Designing a minibinder against an SCP domain-containing protein

A site made mostly of loops poses an awkward chemical problem. Backbone groups, charges and nonpolar side chains lie close together, and a binder has to cover the greasy parts without stranding polar groups away from water. The target here, an SCP domain-containing protein from flowering plants (Mesangiospermae), presented such a site to a helical minibinder of 71 residues.

Target sequence: MAHKTHAQNSPQDFLDAHNSARAQVGVGPMSWDDTVAAYAQNYASQRQGDCQLVHSRGPYGENLYGGGTTSTFTAVDAVKTWVDESQYYDYNSNTCANEAPYGCLHYTQVVWRDSVQLGCARVVCSTGGVFIICSYNPKGNIVGQRPY

Starting binder: MLKKMLKLLKKMIKKFEKETGEPATYDDLEFAKEQVRKAFNIKDDNLMDEFSKLVMKEIAESKAFEDFLNS

The two are predicted to dock like this:
Amino acid sequence: MAHKTHAQNSPQDFLDAHNSARAQVGVGPMSWDDTVAAYAQNYASQRQGDCQLVHSRGPYGENLYGGGTTSTFTAVDAVKTWVDESQYYDYNSNTCANEAPYGCLHYTQVVWRDSVQLGCARVVCSTGGVFIICSYNPKGNIVGQRPY
Amino acid sequence: MLKKMLKLLKKMIKKFEKETGEPATYDDLEFAKEQVRKAFNIKDDNLMDEFSKLVMKEIAESKAFEDFLNS
């Protein structure tokens, strides 16, 4: 078996990155779910033509990453960007301290205790960029509730 | 104007929760804010930012999200 540089966009890459962040705050791991992943793949395919980071408004929690014309972003890049929002999350007040529109809500979804099924997809868009979606079941980021 | 926008937002979220039987997420809140923007034909991103801050402030000041929706 040949040893290669790891392809960085497998289900396991998405899952390991999520579960690493969840472990850091004492939240149990997620499992990959094929139904959730099929939803994510179908939506990613719909966005392939325009690469716009528009939420699907479906039955799952949802994080999006990508856009533009850069095709090299990976699963690990996406999850890292989402988890880096932890620097803006204040657990004691359950608030986001940053000035961005979503604040820290990508992070809170990653570490949402009750979200236990994960499915993600990545497509290279007609624009040359990538569209990455992770879908979470049950949904997290319920207004007024804590992630953990 | 912001008060009218807020009233419409609360109405939309209450309707969503009634129709779905599920609690609203922050994604649902963002979608509702966009619908308010469209309903009032707001082109000014600064006004929408001010609206977002007002919404989050009132949620934070409420005892529970249900109290926000009914206030």

All structures and binding outcomes were computational estimates, and none was measured. Each variant was made by editing the best binder so far, called the incumbent.

The first variant changed tyrosine 26, in the binder's second helix, to tryptophan. The tyrosine lay against the target's Leu105, Asn141, Ile142 and Val143 and hydrogen-bonded to the backbones of Asn141 and Gly144. With this edit, predicted binding stayed about flat, and tyrosine remained. Tryptophan kept the main-chain bond to Asn141 and reached target Tyr102 but gave up Ile142 and Gly144, while binder Ile59 lost Val143. The gains and losses may have cancelled.

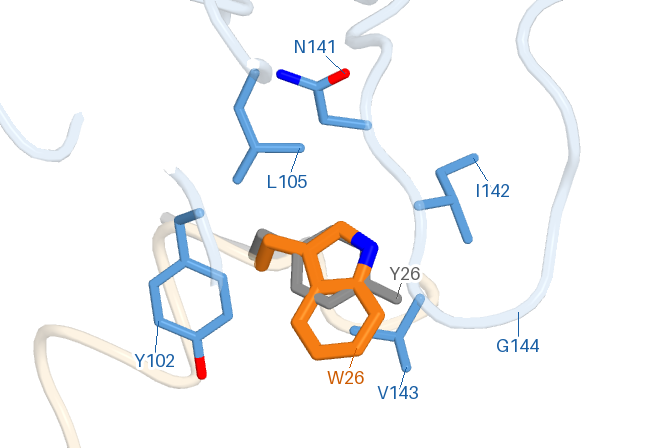
Tyrosine 26 to tryptophan near target Tyr102, Leu105 and Asn141 to Gly144, with the old side chain gray, the new one orange and target residues blue. Here and below, any dashes link polar atoms that lie close in one sampled model; some don't hold up in repeat predictions, and the text doesn't count them.

Next, aspartate 27, which only grazed the target's His55, Glu62 and Tyr102, was changed to proline. The computed effect on binding was unfavorable. Proline made only faint contact, with target Leu105 and Asn141. Losing the charge or constraining the backbone early in the second helix could have been responsible.

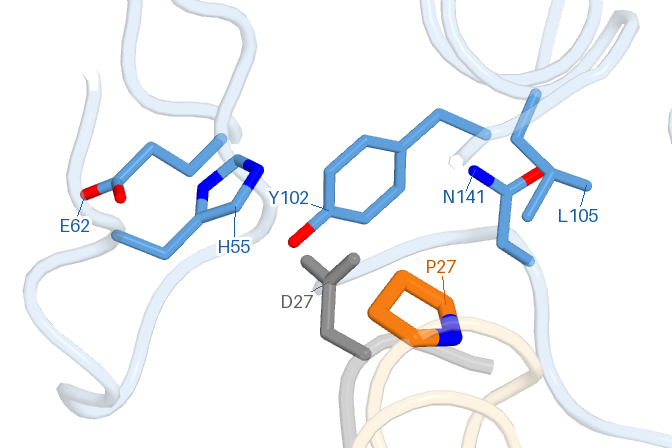
Aspartate 27 to proline, with target His55, Glu62, Tyr102, Leu105 and Asn141.

One variant combined threonine 25 to glutamate with tyrosine 26 to phenylalanine. The threonine, in the loop just ahead of the tyrosine, rested on the target's Lys139, Asn141 and Ile142. The pair yielded a binder predicted to grip far less firmly than the incumbent. It could not be placed reliably on the target, so neither the added charge nor the missing hydroxyl could be singled out.

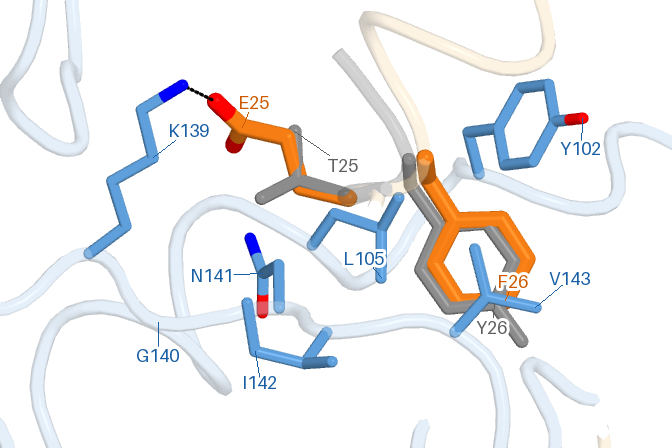
Threonine 25 to glutamate and tyrosine 26 to phenylalanine, with target Tyr102, Leu105 and Lys139 to Val143.

In the second helix, aspartate 27 to glutamate was paired with lysine 33 to isoleucine. The aspartate had its glancing contacts, and the lysine had no lasting ones. In modelled binding this variant was improved, and it became the incumbent. Glu27 lay against target His55 and formed a salt bridge with Arg57, despite approaching the like charge of Glu62. Ile33 brushed target Tyr102, and binder Met56 met target Pro101. Glutamate's extra methylene plausibly supplied the reach for the bridge, although neither edit was tested alone.

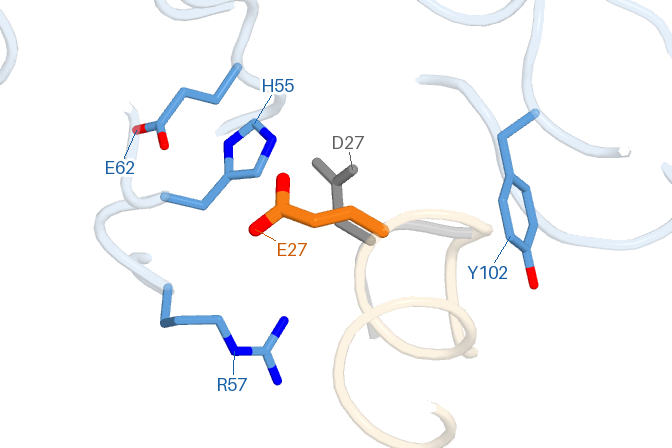
Aspartate 27 to glutamate, with target His55, Arg57, Glu62 and Tyr102.

The neighboring aspartate 28, also salt-bridged to target Arg57, was changed to lysine. Predicted binding went down. The lysine found no steady partner, and the likely cost was replacing an attraction to the arginine with a like charge.

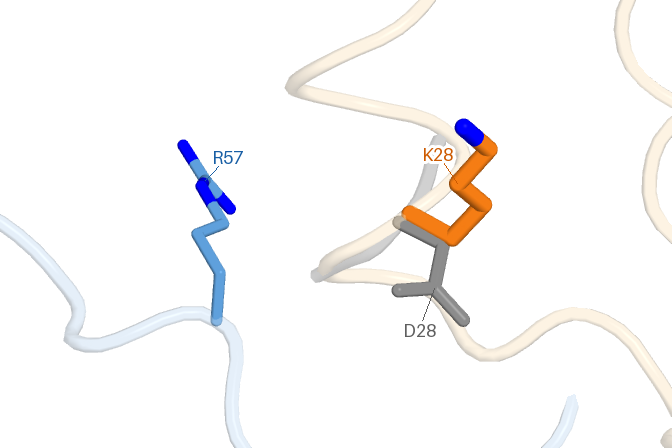
Aspartate 28 to lysine, with target Arg57.

Phenylalanine 16, in the first helix and without steady target contact, was changed to leucine. The computed effect was favorable, and the edit was carried forward. Leucine made no steady contact either, so the interface did not explain the gain. A change in the binder's internal packing was one possibility.

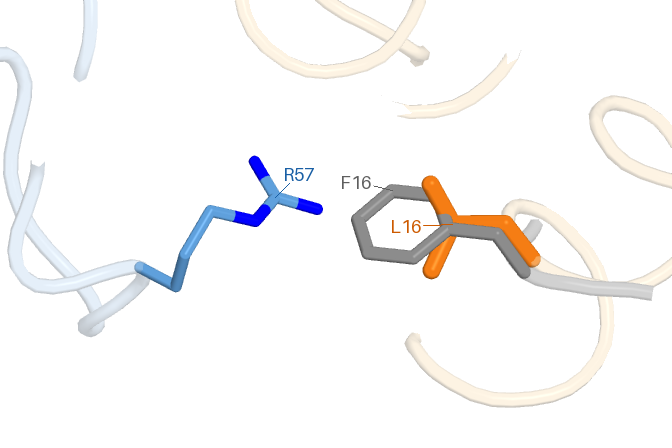
Phenylalanine 16 to leucine, with target Arg57.

Alanine 24, a loop residue whose backbone hydrogen-bonded to that of target Val143, was changed to leucine. This gave a binder expected to hold less firmly. Leucine kept the bond and added packing against Val143, but binder Thr25 lost target Asn141, and Tyr26 lost its bond to target Gly144. The added bulk seemed to disturb its neighbors.

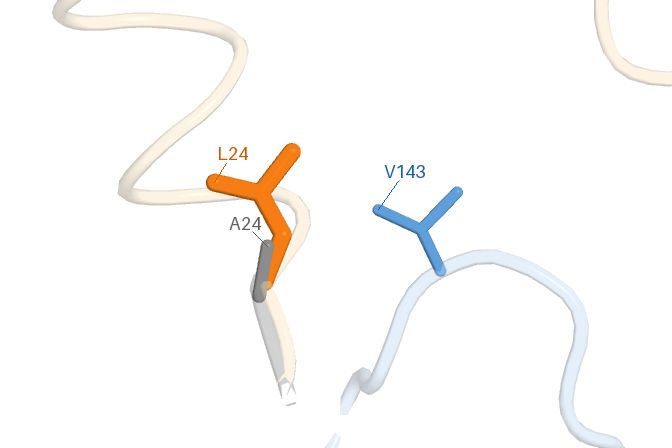
Alanine 24 to leucine, with target Val143.

The same backbone-bonded alanine 24 was then changed to glutamate. Predicted binding was severely impaired. The bond to target Val143 survived, so the contacts left the drop unexplained. Together, the two replacements suggested that this position suited a small side chain.

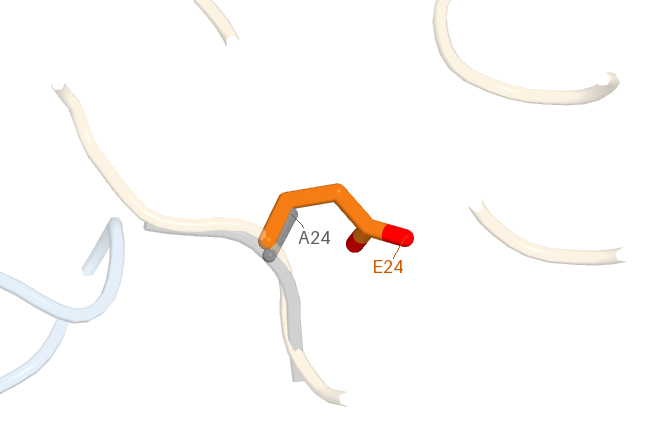
Alanine 24 to glutamate, with no target residue near enough to be drawn.

In the third helix, methionine 56, which touched target Pro101, was changed to alanine. Computed binding went up, making this the incumbent. Alanine contacted both Pro101 and Tyr102, binder Ser52 gained a backbone hydrogen bond with Tyr102, and binder Lys53 reached Pro101. Meanwhile Tyr26 let go of target Ile142 and Gly144. The smaller side chain probably let the helix settle closer to the target loop.

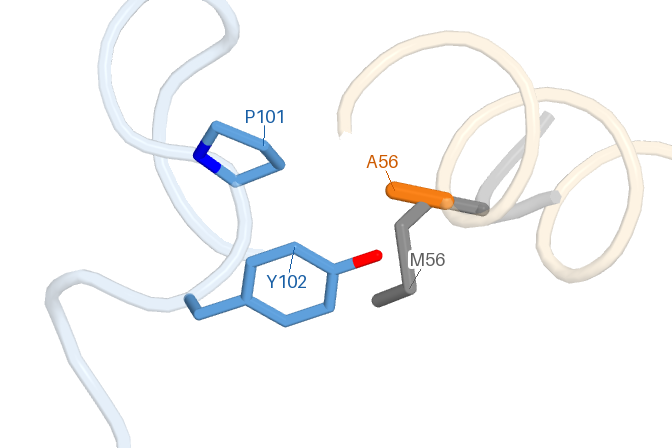
Methionine 56 to alanine, with target Pro101 and Tyr102.

Isoleucine 33, which skimmed target Tyr102, was changed to methionine. The predicted effect was essentially null, and isoleucine stayed. Methionine lay more fully against Tyr102, but binder Glu30 lost its contact with that ring and Lys53 its packing with target Glu99, apparently an even trade.

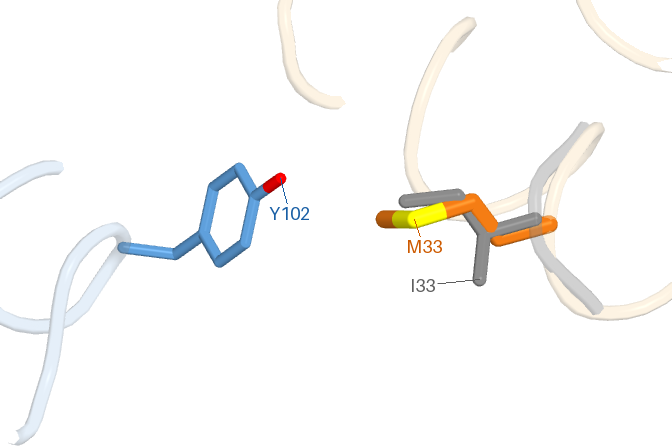
Isoleucine 33 to methionine, with target Tyr102.

Another variant combined threonine 25 to phenylalanine with glutamate 30 to methionine. The threonine touched target Lys139, Asn141 and Ile142, and the glutamate, in the second helix, touched Tyr102. The resulting binder was modelled to grip less firmly. Phe25 lacked the Asn141 contact, Met30 stayed on Tyr102, and binder Glu27 switched its salt bridge from target Arg57 to Lys139. Added packing by binder Tyr26 and Ile33 evidently did not compensate, and the blame could not be divided between the edits.

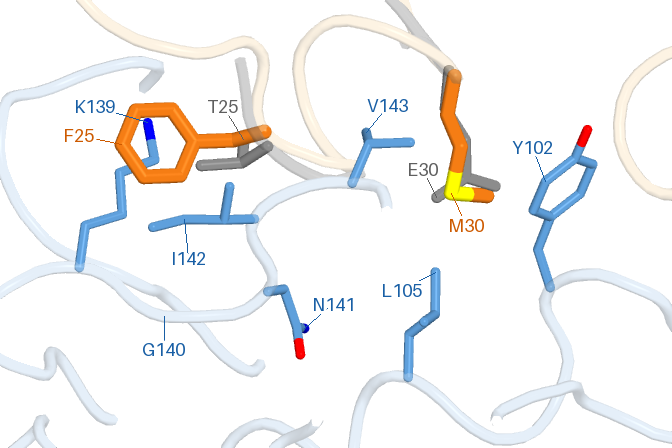
Threonine 25 to phenylalanine and glutamate 30 to methionine, with target Tyr102, Leu105 and Lys139 to Val143.

Phenylalanine 65, which rested on target Val143 from the fourth helix, was changed to tyrosine. In predicted binding the variant was impaired. The ring stayed on Val143 and binder Ile33 gained packing with target Tyr102, but Thr25 lost target Ile142. The hydroxyl may have been hard to accommodate beside a nonpolar contact.

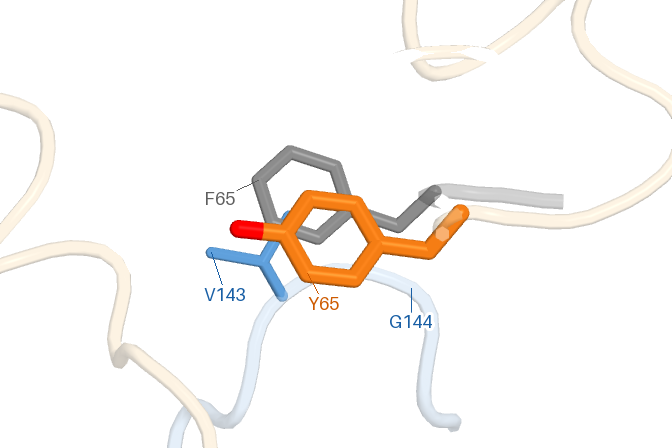
Phenylalanine 65 to tyrosine, with target Val143 and Gly144.

Glutamate 30, lying against target Tyr102, was next changed to tryptophan. Computed binding fell sharply. Tryptophan made no steady contact, Ser52 lost its bond to Tyr102, and Lys53 no longer rested on target Glu99 and Pro101. Although binder Tyr26 and Leu29 gained contacts, the large ring appeared to unseat the third helix.

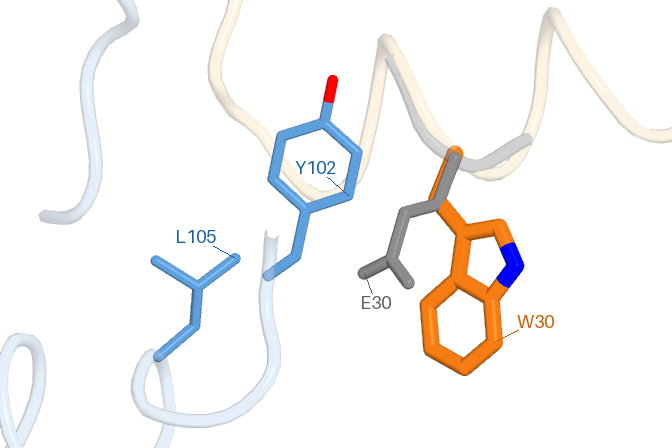
Glutamate 30 to tryptophan, with target Tyr102 and Leu105.

Isoleucine 59, the third helix's contact with target Val143, was changed to phenylalanine. The predicted effect was strongly unfavorable. Phenylalanine kept Val143 and added a main-chain bond to target Gly144, and binder Tyr26 and Leu29 also gained contacts. However, Ser52 lost its bond to target Tyr102 and Lys53 its packing with Glu99. Bulk at one point on the helix may have levered another part away.

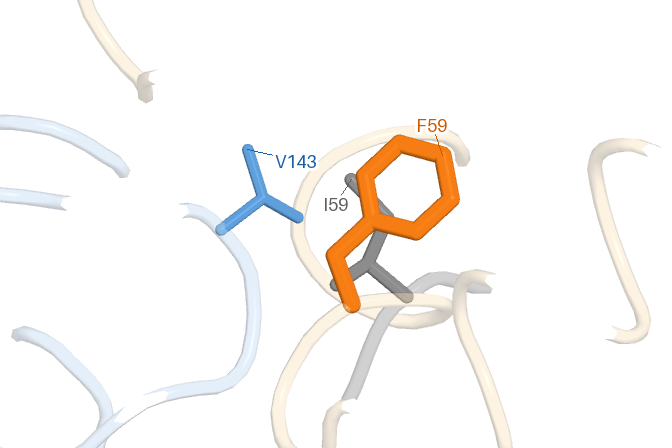
Isoleucine 59 to phenylalanine, with target Val143.

Phenylalanine 31, in the second helix against target Arg57, was changed to tyrosine. This binder was expected to grip about as firmly as the incumbent, which was retained. Tyrosine made the same contact, suggesting that either ring could lie against the arginine and that the hydroxyl added little.

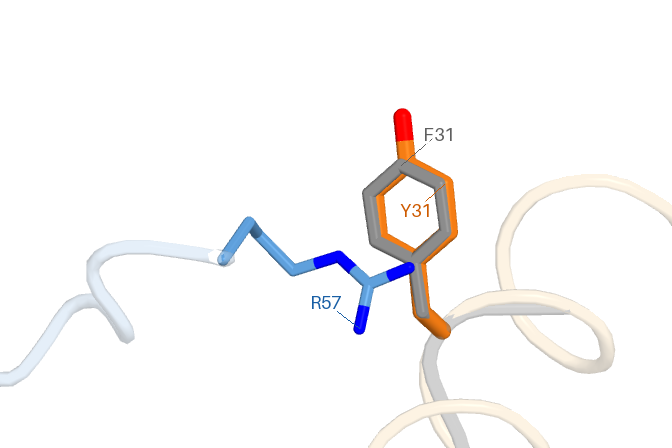
Phenylalanine 31 to tyrosine, with target Arg57.

Phenylalanine 65, on target Val143, was then changed to tryptophan. Modelled binding was impaired. The Val143 contact persisted, leaving no clear explanation, though the results for tyrosine and tryptophan both fitted a preference for the smaller, wholly nonpolar ring.

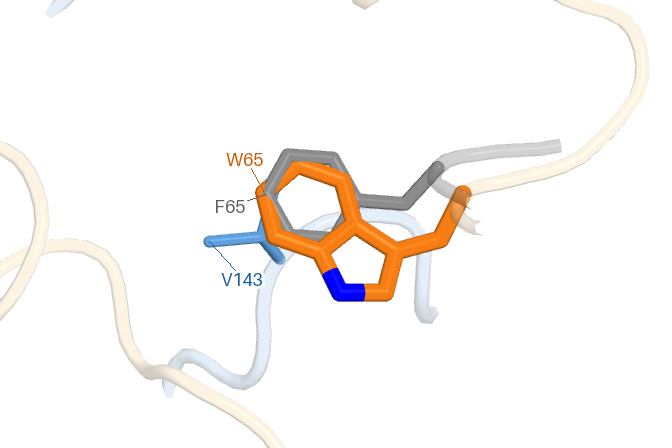
Phenylalanine 65 to tryptophan, with target Val143.

Phenylalanine 31 to isoleucine was combined with alanine 56 to glutamate. The ring had touched target Arg57, and the alanine Pro101 and Tyr102. With both edits, predicted binding dropped steeply. The new residues kept those partners, but binder Glu27 and Asp28 both lost their salt bridges to Arg57. Thr25 also lost target Ile142, while Tyr26 and Leu29 gained contacts. The broken bridges were a likely cost, and either edit could have caused the shift.

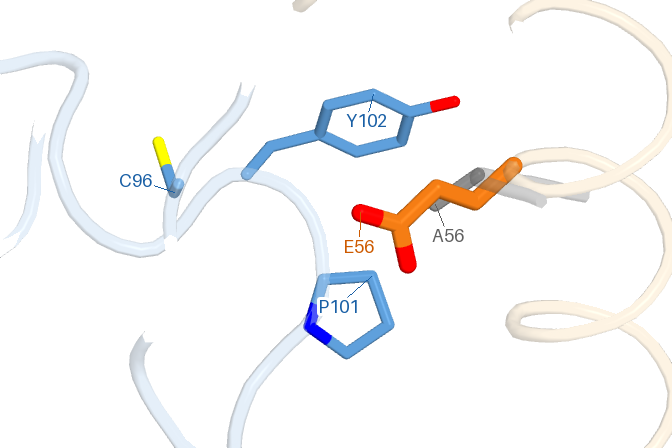
Alanine 56 to glutamate, with target Cys96, Pro101 and Tyr102.

Glutamate 30, still against target Tyr102, was changed to tyrosine. The computed effect was unfavorable. The ring touched both Tyr102 and Leu105, and target Ile142 exchanged binder Thr25 for Tyr26, but Lys53 lost its packing with target Glu99 and Pro101. As with tryptophan here, an aromatic side chain seemed to cost the third helix some of its fit.

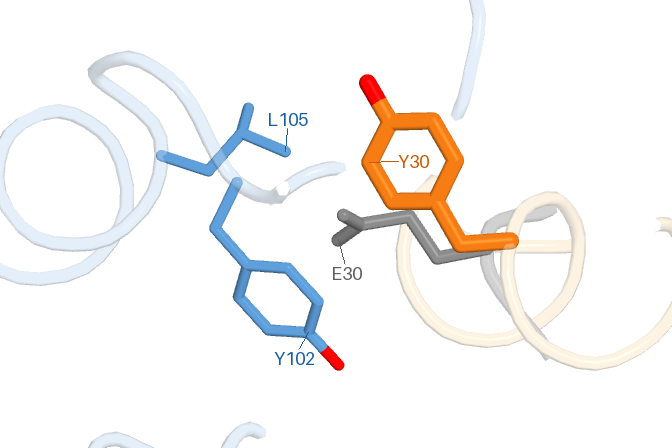
Glutamate 30 to tyrosine, with target Tyr102 and Leu105.

The best design overall carried phenylalanine 16 to leucine, aspartate 27 to glutamate, lysine 33 to isoleucine and methionine 56 to alanine. It was predicted to bind far better than the starting binder, with a confidently modelled interface.

Final binder: MLKKMLKLLKKMIKKLEKETGEPATYEDLEFAIEQVRKAFNIKDDNLMDEFSKLVAKEIAESKAFEDFLNS

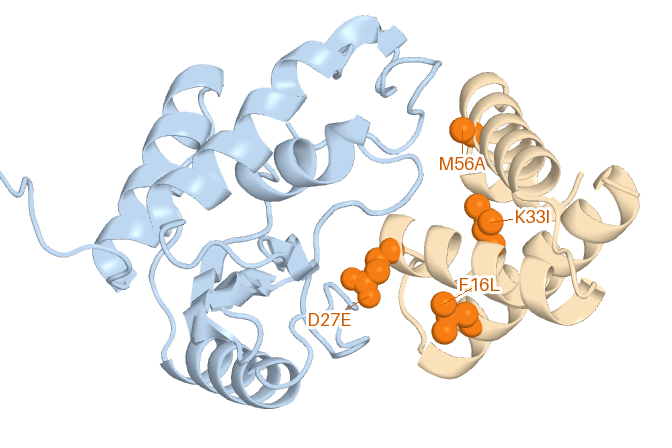
The whole final complex, with the target pale blue, the binder pale orange and the side chains that differ from the start as orange spheres.

The predictions favored a binder that held three neighboring parts of this target together. Along the target loop from Lys139 to Val143, they favored main-chain hydrogen bonds from a small Ala24 and an aromatic residue at 26, either tyrosine or tryptophan. Binder Pro23 and Thr25 packed alongside, and the nonpolar Ile59 and Phe65 covered Val143. Around target Arg57, they favored acidic side chains at binder positions 27 and 28, with phenylalanine or tyrosine at 31. At target Glu99, Pro101 and Tyr102, they favored keeping Glu30 and placing a small residue at 56, accompanied by a hydrogen bond from Ser52 and a salt bridge from Lys53 to Glu99. Away from the interface, leucine was preferred to phenylalanine at 16.

The predictions disfavored proline at 27, a positive charge at 28, leucine or glutamate at 24, aromatic rings at 30 and 59, and rings larger than phenylalanine at 65. Extra bulk often won a local contact at the expense of others, so a side chain was best judged by its effect on the whole interface.